# An antibody Fv against a Bacillus CHRD domain-containing protein

The binder covers a stretch of β-strands and neighbouring loops on a CHRD domain-containing protein from Bacillus. This surface mixes aromatic and aliphatic side chains with charged and polar ones. All structures and binding outcomes here are computed predictions, not measurements.

Target sequence: MFFSNLCGVEEVPAVETMARGKAYFVLSQDNRSLEFKLRLYALDQVTMGHLHLGPKGTNGPVVGFLFGPIEKPISIEYAIFTGEITQANLAGSLAGHSLRDLVNEINVENIYINVRTVQHPSGEIRGQLSSCCC

Starting design: VH: QVQLVQSGAEVKKPGSSVKVSCKSSGGSIRINPISWVRQAPGQGLDWMGGIDVLLRDTAYAQKFQGRVTISADIFSNTAYMELNSLTSEDTAVYFCARNLAYISINYKPVWGQGTTVTVSS VL: QSALTQPPAVSGTPGQRVTISCSGSDSNIGSYFVNWYQQFPGTAPKLLIYSNNQRPSVVPDRFSGSKSGTSASLAISGLQSEDEAEYYCAALGGDLKTWVFGGGTQLTVL

Here is the predicted structure of the unmutated complex.
Amino acid sequence: MFFSNLCGVEEVPAVETMARGKAYFVLSQDNRSLEFKLRLYALDQVTMGHLHLGPKGTNGPVVGFLFGPIEKPISIEYAIFTGEITQANLAGSLAGHSLRDLVNEINVENIYINVRTVQHPSGEIRGQLSSCCC
Amino acid sequence: QVQLVQSGAEVKKPGSSVKVSCKSSGGSIRINPISWVRQAPGQGLDWMGGIDVLLRDTAYAQKFQGRVTISADIFSNTAYMELNSLTSEDTAVYFCARNLAYISINYKPVWGQGTTVTVSS
Amino acid sequence: QSALTQPPAVSGTPGQRVTISCSGSDSNIGSYFVNWYQQFPGTAPKLLIYSNNQRPSVVPDRFSGSKSGTSASLAISGLQSEDEAEYYCAALGGDLKTWVFGGGTQLTVL
């Protein structure tokens, strides 16, 4: 299982917000998809969520699509977003690569999650993915 | 593409229990929570409870607390609802539903076909 | 006795606009989202509106939802005879784990 805490202070540059998130990623039994669950709190007009390539404290390219763009942005007090990433969902420098290549980048903390809103089109909350033991 | 297929109709005596299955084809029940909802004849929808396997969360409506047990088997991708101490008031159609209690932009709520449970003396 | 109150029945004629109300509280509708479900007799409910006002692509655009304070509304414009069904609002409870349905509204198309 891979895990991330998302908050505004992890954005580059940092975003002042009360919004928070928790992300859970797990390989499917057949290893052909990376299934995910996003628990999102206090976001106004959510538009989309992505995986990016890059270490903490830097901005990098989109390498995976999680959700959106949402046609009619939604404001949430609490919501859970679920889905999966397959090889077909990889983008940018990971396009045409395997899920194993994505997992390798996660294991070296080179993948972050970014959730975007209308007010923060570059991202409102962000967190690095890592192997979680807790 | 995604379907929830429930077990067949059951006729039960008062005081017994019933266990209804709900098999998901397409989409893992590990990340997609399952709810159970019943509908007595001529009545509205009555949420019984649900399970979120990934988060290890099980919740029950107060009305059913102590009589209902909801469980899941990830290997068969199947959820179960067991209702004990049956009375004639438990005669209803029992539905399973996926992602009922969550916003899931990528996976919309899906309902099973329903399982008729008749409790007769 | 649901925590979400709906009128038991509404009616309209073809081509009219009808609304179905859903009254809740700060601990459910006031804090979280509302879904709407359509049910025909003998069938499972069908998702009509999610996250207050979002419509699945398979649902006609004459169906719309809104939320204000502790209340929600389903609107049906251009009413058609096939819209005759039972309609339920549903909301997440204050513990973020329990779900509640409204009592249901029977829509009759005259």

Binder residues are marked VH (heavy chain) or VL (light chain), and unmarked residues belong to the target. Numbering is sequential along each chain. Each step alters the working design, meaning the best one so far.

## CDR-H1, CDR-H2 and CDR-L2

Step 1. VH Asp52 forms a salt bridge with Lys37. Does VH D52A undermine what the starting design already does well?

Result: Yes, predicted binding is far weaker, and the variant cannot be placed reliably on the target. Alanine has no carboxylate to pair with the lysine, which suggests that this salt bridge is an anchor.

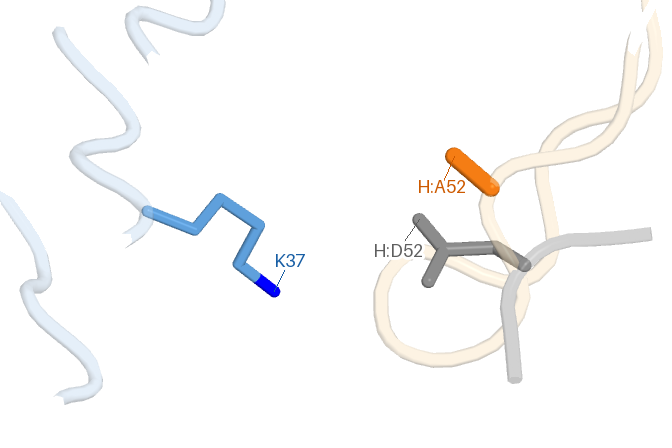
VH D52A beside Lys37, with the old side chain gray, the new one orange and the target blue. Each close-up shows one of several predicted models, with close polar atoms joined by dashes; the discussion ignores those that don't recur across predictions.

Step 2. VH Asn32 hydrogen-bonds to Thr82. Does the VH N32Y variant gain or lose affinity?

Result: It loses predicted affinity, and its pose is uncertain. A bulky tyrosine probably cannot reproduce the hydrogen bond made by the short amide.

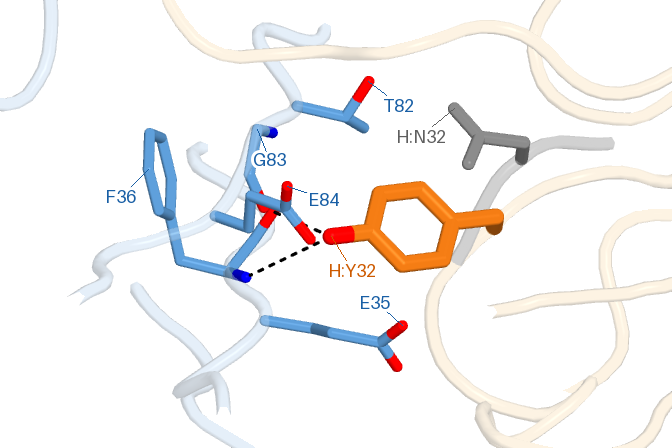
VH N32Y with Glu35, Phe36, Thr82, Gly83 and Glu84.

Step 3. VH Leu55 rests against Tyr24 and Arg39. If the binder carried VH L55M, would binding get stronger?

Result: No, modelled binding stays about the same, so leucine remains. Methionine keeps only the Tyr24 contact, but a flexible hydrophobic chain of similar size seems an adequate substitute.

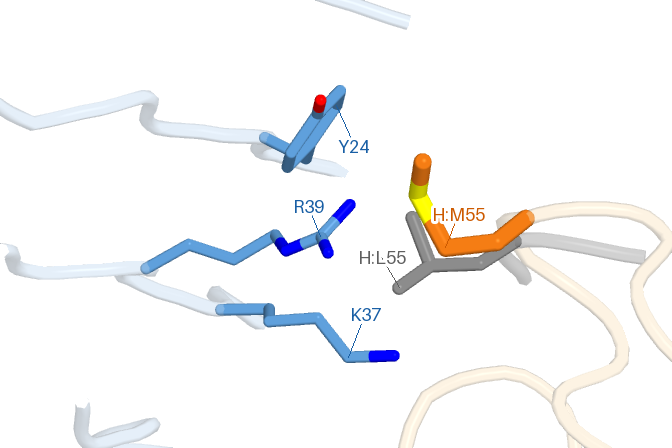
VH L55M with Tyr24, Lys37 and Arg39.

Step 4. VH Leu54 lies against Tyr24 and Lys37, and VL Asn53 against Lys72. Does pairing VH L54D with VL N53S undermine the working design?

Result: Yes, computed binding weakens, and no dependable pose emerges. Putting a charged aspartate where leucine covers an aromatic ring may be costly, but the two changes cannot be judged separately.

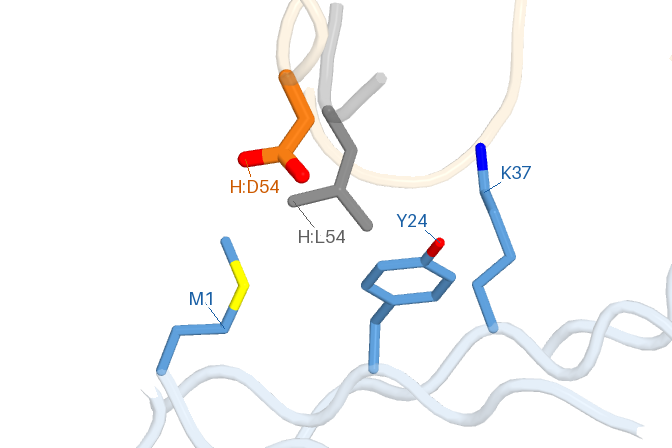
An overlay of VH L54D with Met1, Tyr24 and Lys37.

Step 5. VH N32G removes the side chain that hydrogen-bonds to Thr82. Is affinity gained or lost?

Result: Predicted affinity falls sharply, leaving the pose unresolved. Glycine may also loosen the loop. Since both larger and smaller residues do worse, asparagine's size and polarity appear to suit this spot.

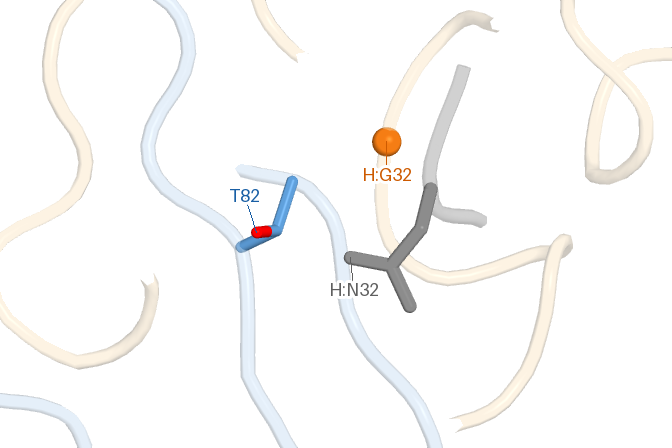
VH N32G beside Thr82.

Step 6. VL Asn53 contacts Lys72. Would binding get stronger with VL N53Y?

Result: Yes, it is predicted to strengthen, and the change enters the working design. The tyrosine only grazes Ser75, so the benefit may be indirect. VL Asn52 gains a hydrogen bond to Glu77, VL Phe33 meets Tyr78, and VH Ile31 reaches Thr82.

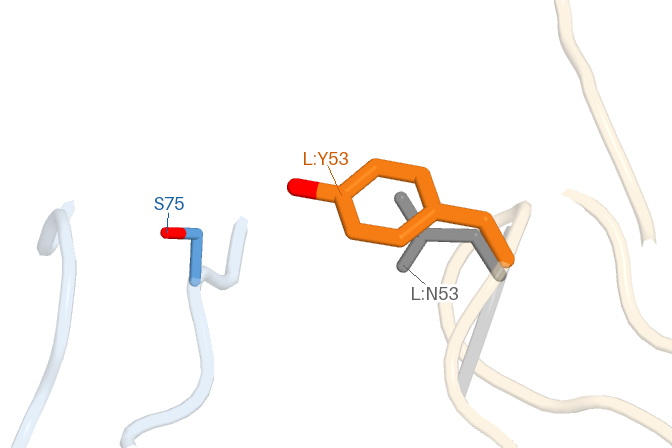
An overlay of VL N53Y beside Ser75.

Step 7. VH L55F replaces the leucine touching Tyr24 and Arg39. Does it undermine the working design?

Result: Yes, predicted binding is much weaker. The ring keeps both partners and adds Lys37 and Ile80, but the binder shifts, and VH Arg30 loses its Val26 contact and its salt bridge to Glu35. As methionine is tolerated here, rigid bulk is the likely problem.

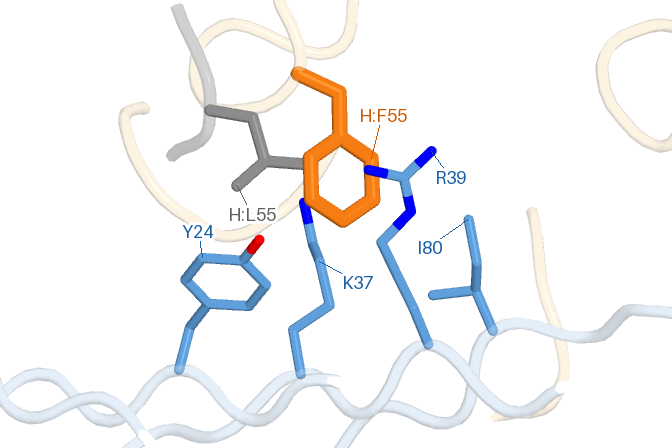
VH L55F with Tyr24, Lys37, Arg39 and Ile80.

## The VL loops around Tyr78

Step 8. VL Leu96 sits against Tyr41 and Tyr78. Does the VL L96K variant gain or lose affinity?

Result: It loses affinity in the model. Lysine keeps only Tyr78, the pose moves, and VL Phe33 trades Tyr78 for Ile74. A charged tip probably suits these aromatic neighbours less well than leucine's branched hydrocarbon.

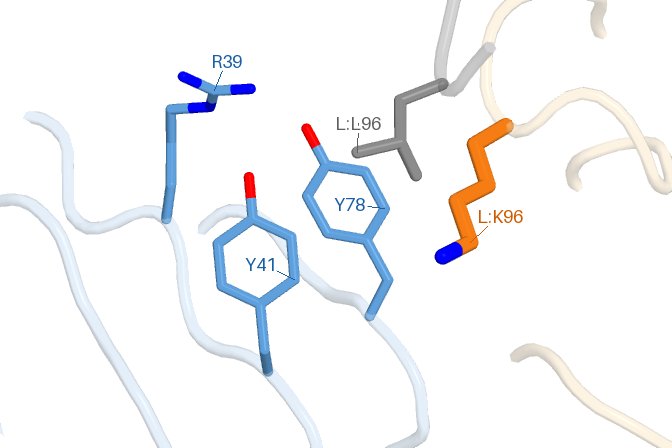
VL L96K with Arg39, Tyr41 and Tyr78.

Step 9. VL Tyr32 leans on Glu77 and Tyr78, while VL Ser51 brushes Ser75 and Ile76. If the binder carried VL Y32R and VL S51N, would it bind more strongly?

Result: No, it is expected to weaken instead. VL Asn51 hydrogen-bonds to the Ser75 backbone, but VL Arg32 finds no lasting partner. Glu77 also loses its bonds to VL Asn52 and VL Lys67. These losses may outweigh the new bond, though neither change is tested alone.

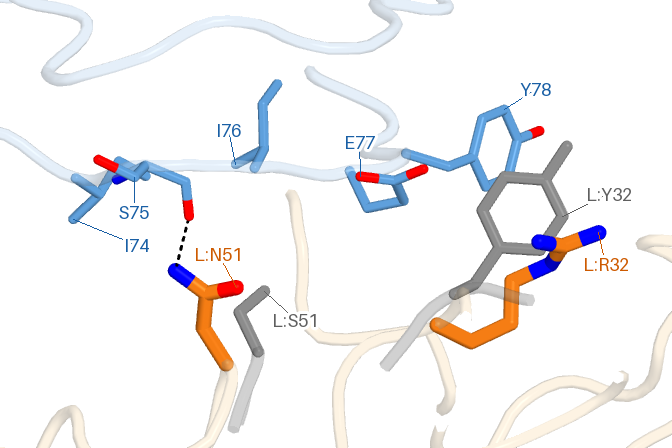
VL Y32R and VL S51N with the stretch from Ile74 to Tyr78.

## CDR-H3 and CDR-H1 along the strands

Step 10. VH Arg30 touches Val26 and pairs with Glu35, while VH Tyr107 covers Thr82 and Gly83. Do VH R30Y and VH Y107Q together undermine the working design?

Result: No, they build on its predicted binding, and both are kept. VH Tyr30 meets Met1, and VH Gln107 lies along Gly83 and Glu84, hydrogen-bonding to the Gly83 backbone.

The binder shifts, bringing VH Ile31 onto Tyr24, Phe25 and Val26, while VH Ile31 and VH Asn32 both leave Thr82. The new bond and packing may explain the gain, but neither change can take sole credit.

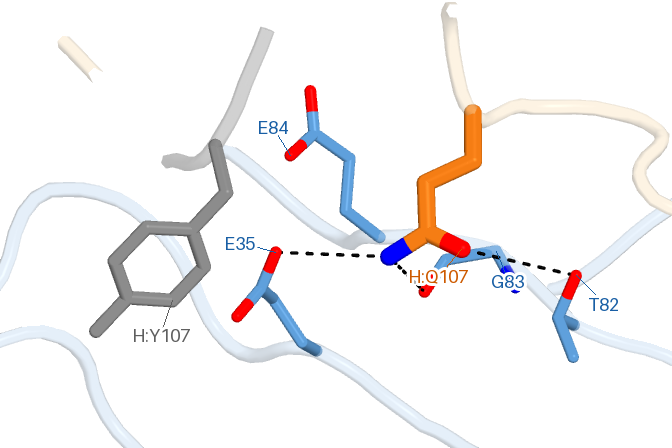
An overlay of VH Y107Q with Glu35, Thr82, Gly83 and Glu84.

Step 11. VH Ala101 only just reaches Thr82. Does VH A101N raise or lower affinity?

Result: It lowers predicted affinity greatly. Asparagine makes no stable target contact, and VL contacts rearrange, with some to Ile74 and Ala79 lost. The loop may need a small residue here, but the contacts do not clearly explain so large a drop.

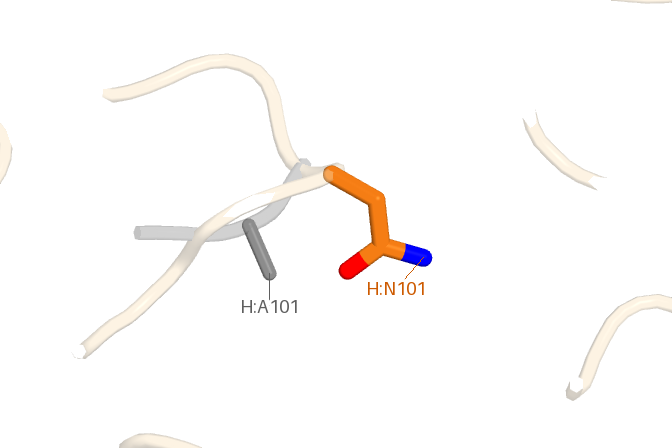
VH A101N, with no target residue near enough to draw.

Step 12. VH Asn106 hydrogen-bonds to the Leu66 backbone, and VL Leu96 now rests on Ala79. Would VH N106Y with VL L96M strengthen binding?

Result: No, modelled binding becomes far weaker. VH Tyr106 bonds to Asn89 and VL Met96 meets Tyr78, but in the shifted pose VH Tyr102 leaves Ile80 and VH Ile31 leaves Phe25. That displacement may be the cost, and either change could cause it.

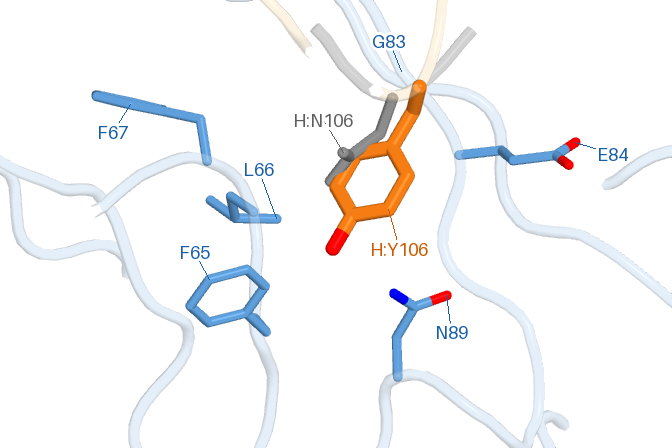
VH N106Y with nearby residues including Leu66, Phe67 and Asn89.

Step 13. VH Ile31 nestles against Tyr24, Phe25, Val26, Glu35, Phe36 and Lys37, with a backbone hydrogen bond to Lys37. Does VH I31P undermine this arrangement?

Result: Yes, predicted binding drops steeply, with no trustworthy pose. Proline lacks a backbone NH and restricts loop shape, so it could disrupt both hydrogen bonding and packing.

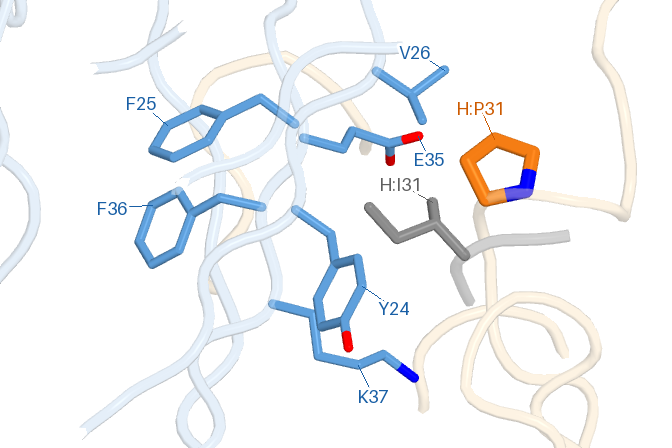
An overlay of VH I31P with Tyr24 to Val26 and Glu35 to Lys37.

Step 14. VH Ile105 contacts Phe67, Ile70 and Phe81. Does the VH I105F variant gain or lose affinity?

Result: It gains predicted affinity and becomes the working design. Phenylalanine keeps all three partners and adds a backbone-to-backbone hydrogen bond with Thr82. VH Ser104 also bonds to Thr82, although VH Asn106 releases Leu66. The ring plausibly fills this hydrophobic patch better and settles the loop against the strand.

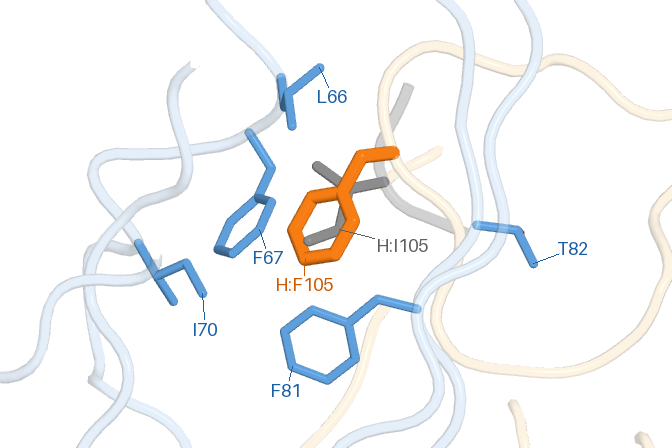
VH I105F with Leu66, Phe67, Ile70, Phe81 and Thr82.

## The edges near Tyr78 and Met1

Step 15. VL Tyr32 now skims Ile74, and VL Leu96 touches Ala79. If the binder carried VL Y32H and VL L96E, would binding get stronger?

Result: No, computed binding weakens greatly. VL His32 has no consistent contact, VL Glu96 hardly reaches Tyr78, and VL Tyr53 loses a hydrogen bond to Glu71. As in step 8, replacing leucine with a charge may hurt, though the histidine could contribute.

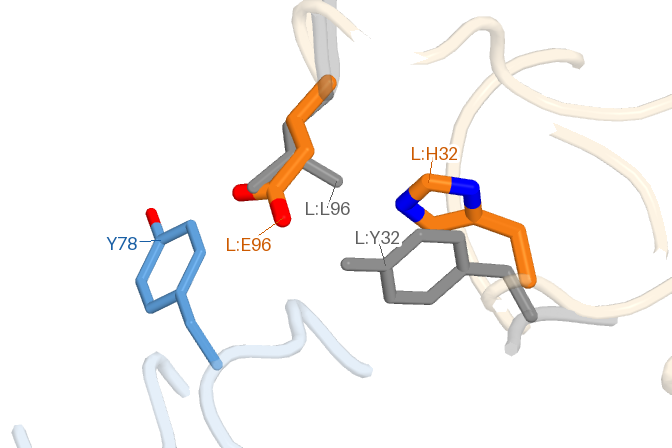
An overlay of VL Y32H and VL L96E with Tyr78.

Step 16. VH Tyr30 now makes only glancing contact with Met1. Does VH Y30V undermine the working design?

Result: No, predicted binding keeps pace, and tyrosine stays. Valine touches Met1 just as lightly, suggesting that the ring adds little. A few contacts disappear without evident cost, including the bond from VH Ser104 to Thr82.

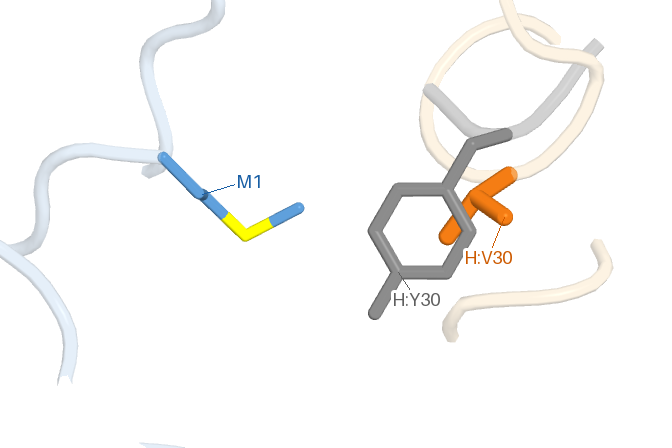
VH Y30V beside Met1.

## The whole interface

The best design comes from step 14 and carries VH R30Y, VH I105F, VH Y107Q and VL N53Y. Its predicted binding is far better than that of the starting design, and its interface is modelled with confidence.

Final design: VH: QVQLVQSGAEVKKPGSSVKVSCKSSGGSIYINPISWVRQAPGQGLDWMGGIDVLLRDTAYAQKFQGRVTISADIFSNTAYMELNSLTSEDTAVYFCARNLAYISFNQKPVWGQGTTVTVSS VL: QSALTQPPAVSGTPGQRVTISCSGSDSNIGSYFVNWYQQFPGTAPKLLIYSNYQRPSVVPDRFSGSKSGTSASLAISGLQSEDEAEYYCAALGGDLKTWVFGGGTQLTVL

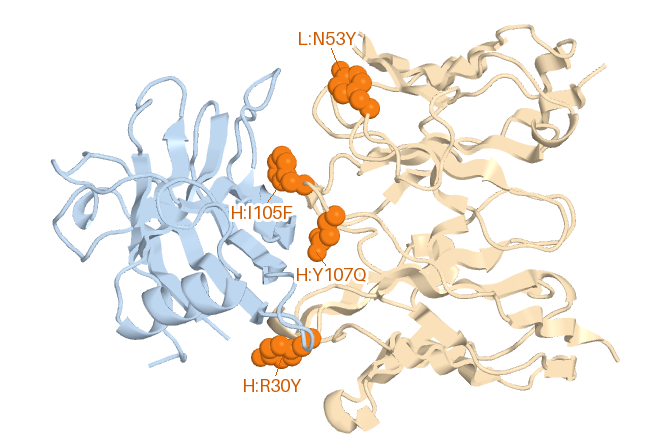
The final complex, with the target pale blue, the binder pale orange and the side chains that differ from the start as orange spheres.

The predictions favor a binder that holds two neighbouring areas. Around Tyr24 and Lys37, they favor a branched hydrophobic residue at VH 31, an acid at VH 52 and leucine-like side chains at VH 54 and VH 55. A short amide suits VH 32, which ends up bonded to Glu35, as does the positively charged VH Arg98.

Along Ile80 to Gly83, they favor backbone pairing through VH 103 and VH 105, with an aromatic ring at VH 105 against Phe67, Ile70 and Phe81. Alanine is preferred to asparagine at VH 101, and glutamine appears to suit VH 107, though it is never tested alone. Tyrosine at VL 53 and leucine at VL 96 support the interface, while VH 30 accepts tyrosine or valine.

The predictions argue against removing the acid facing Lys37, and against proline at VH 31, glycine or tyrosine at VH 32, phenylalanine at VH 55 and a charge at VL 96. Extra contacts at one position need to be weighed against what the rest of the interface loses.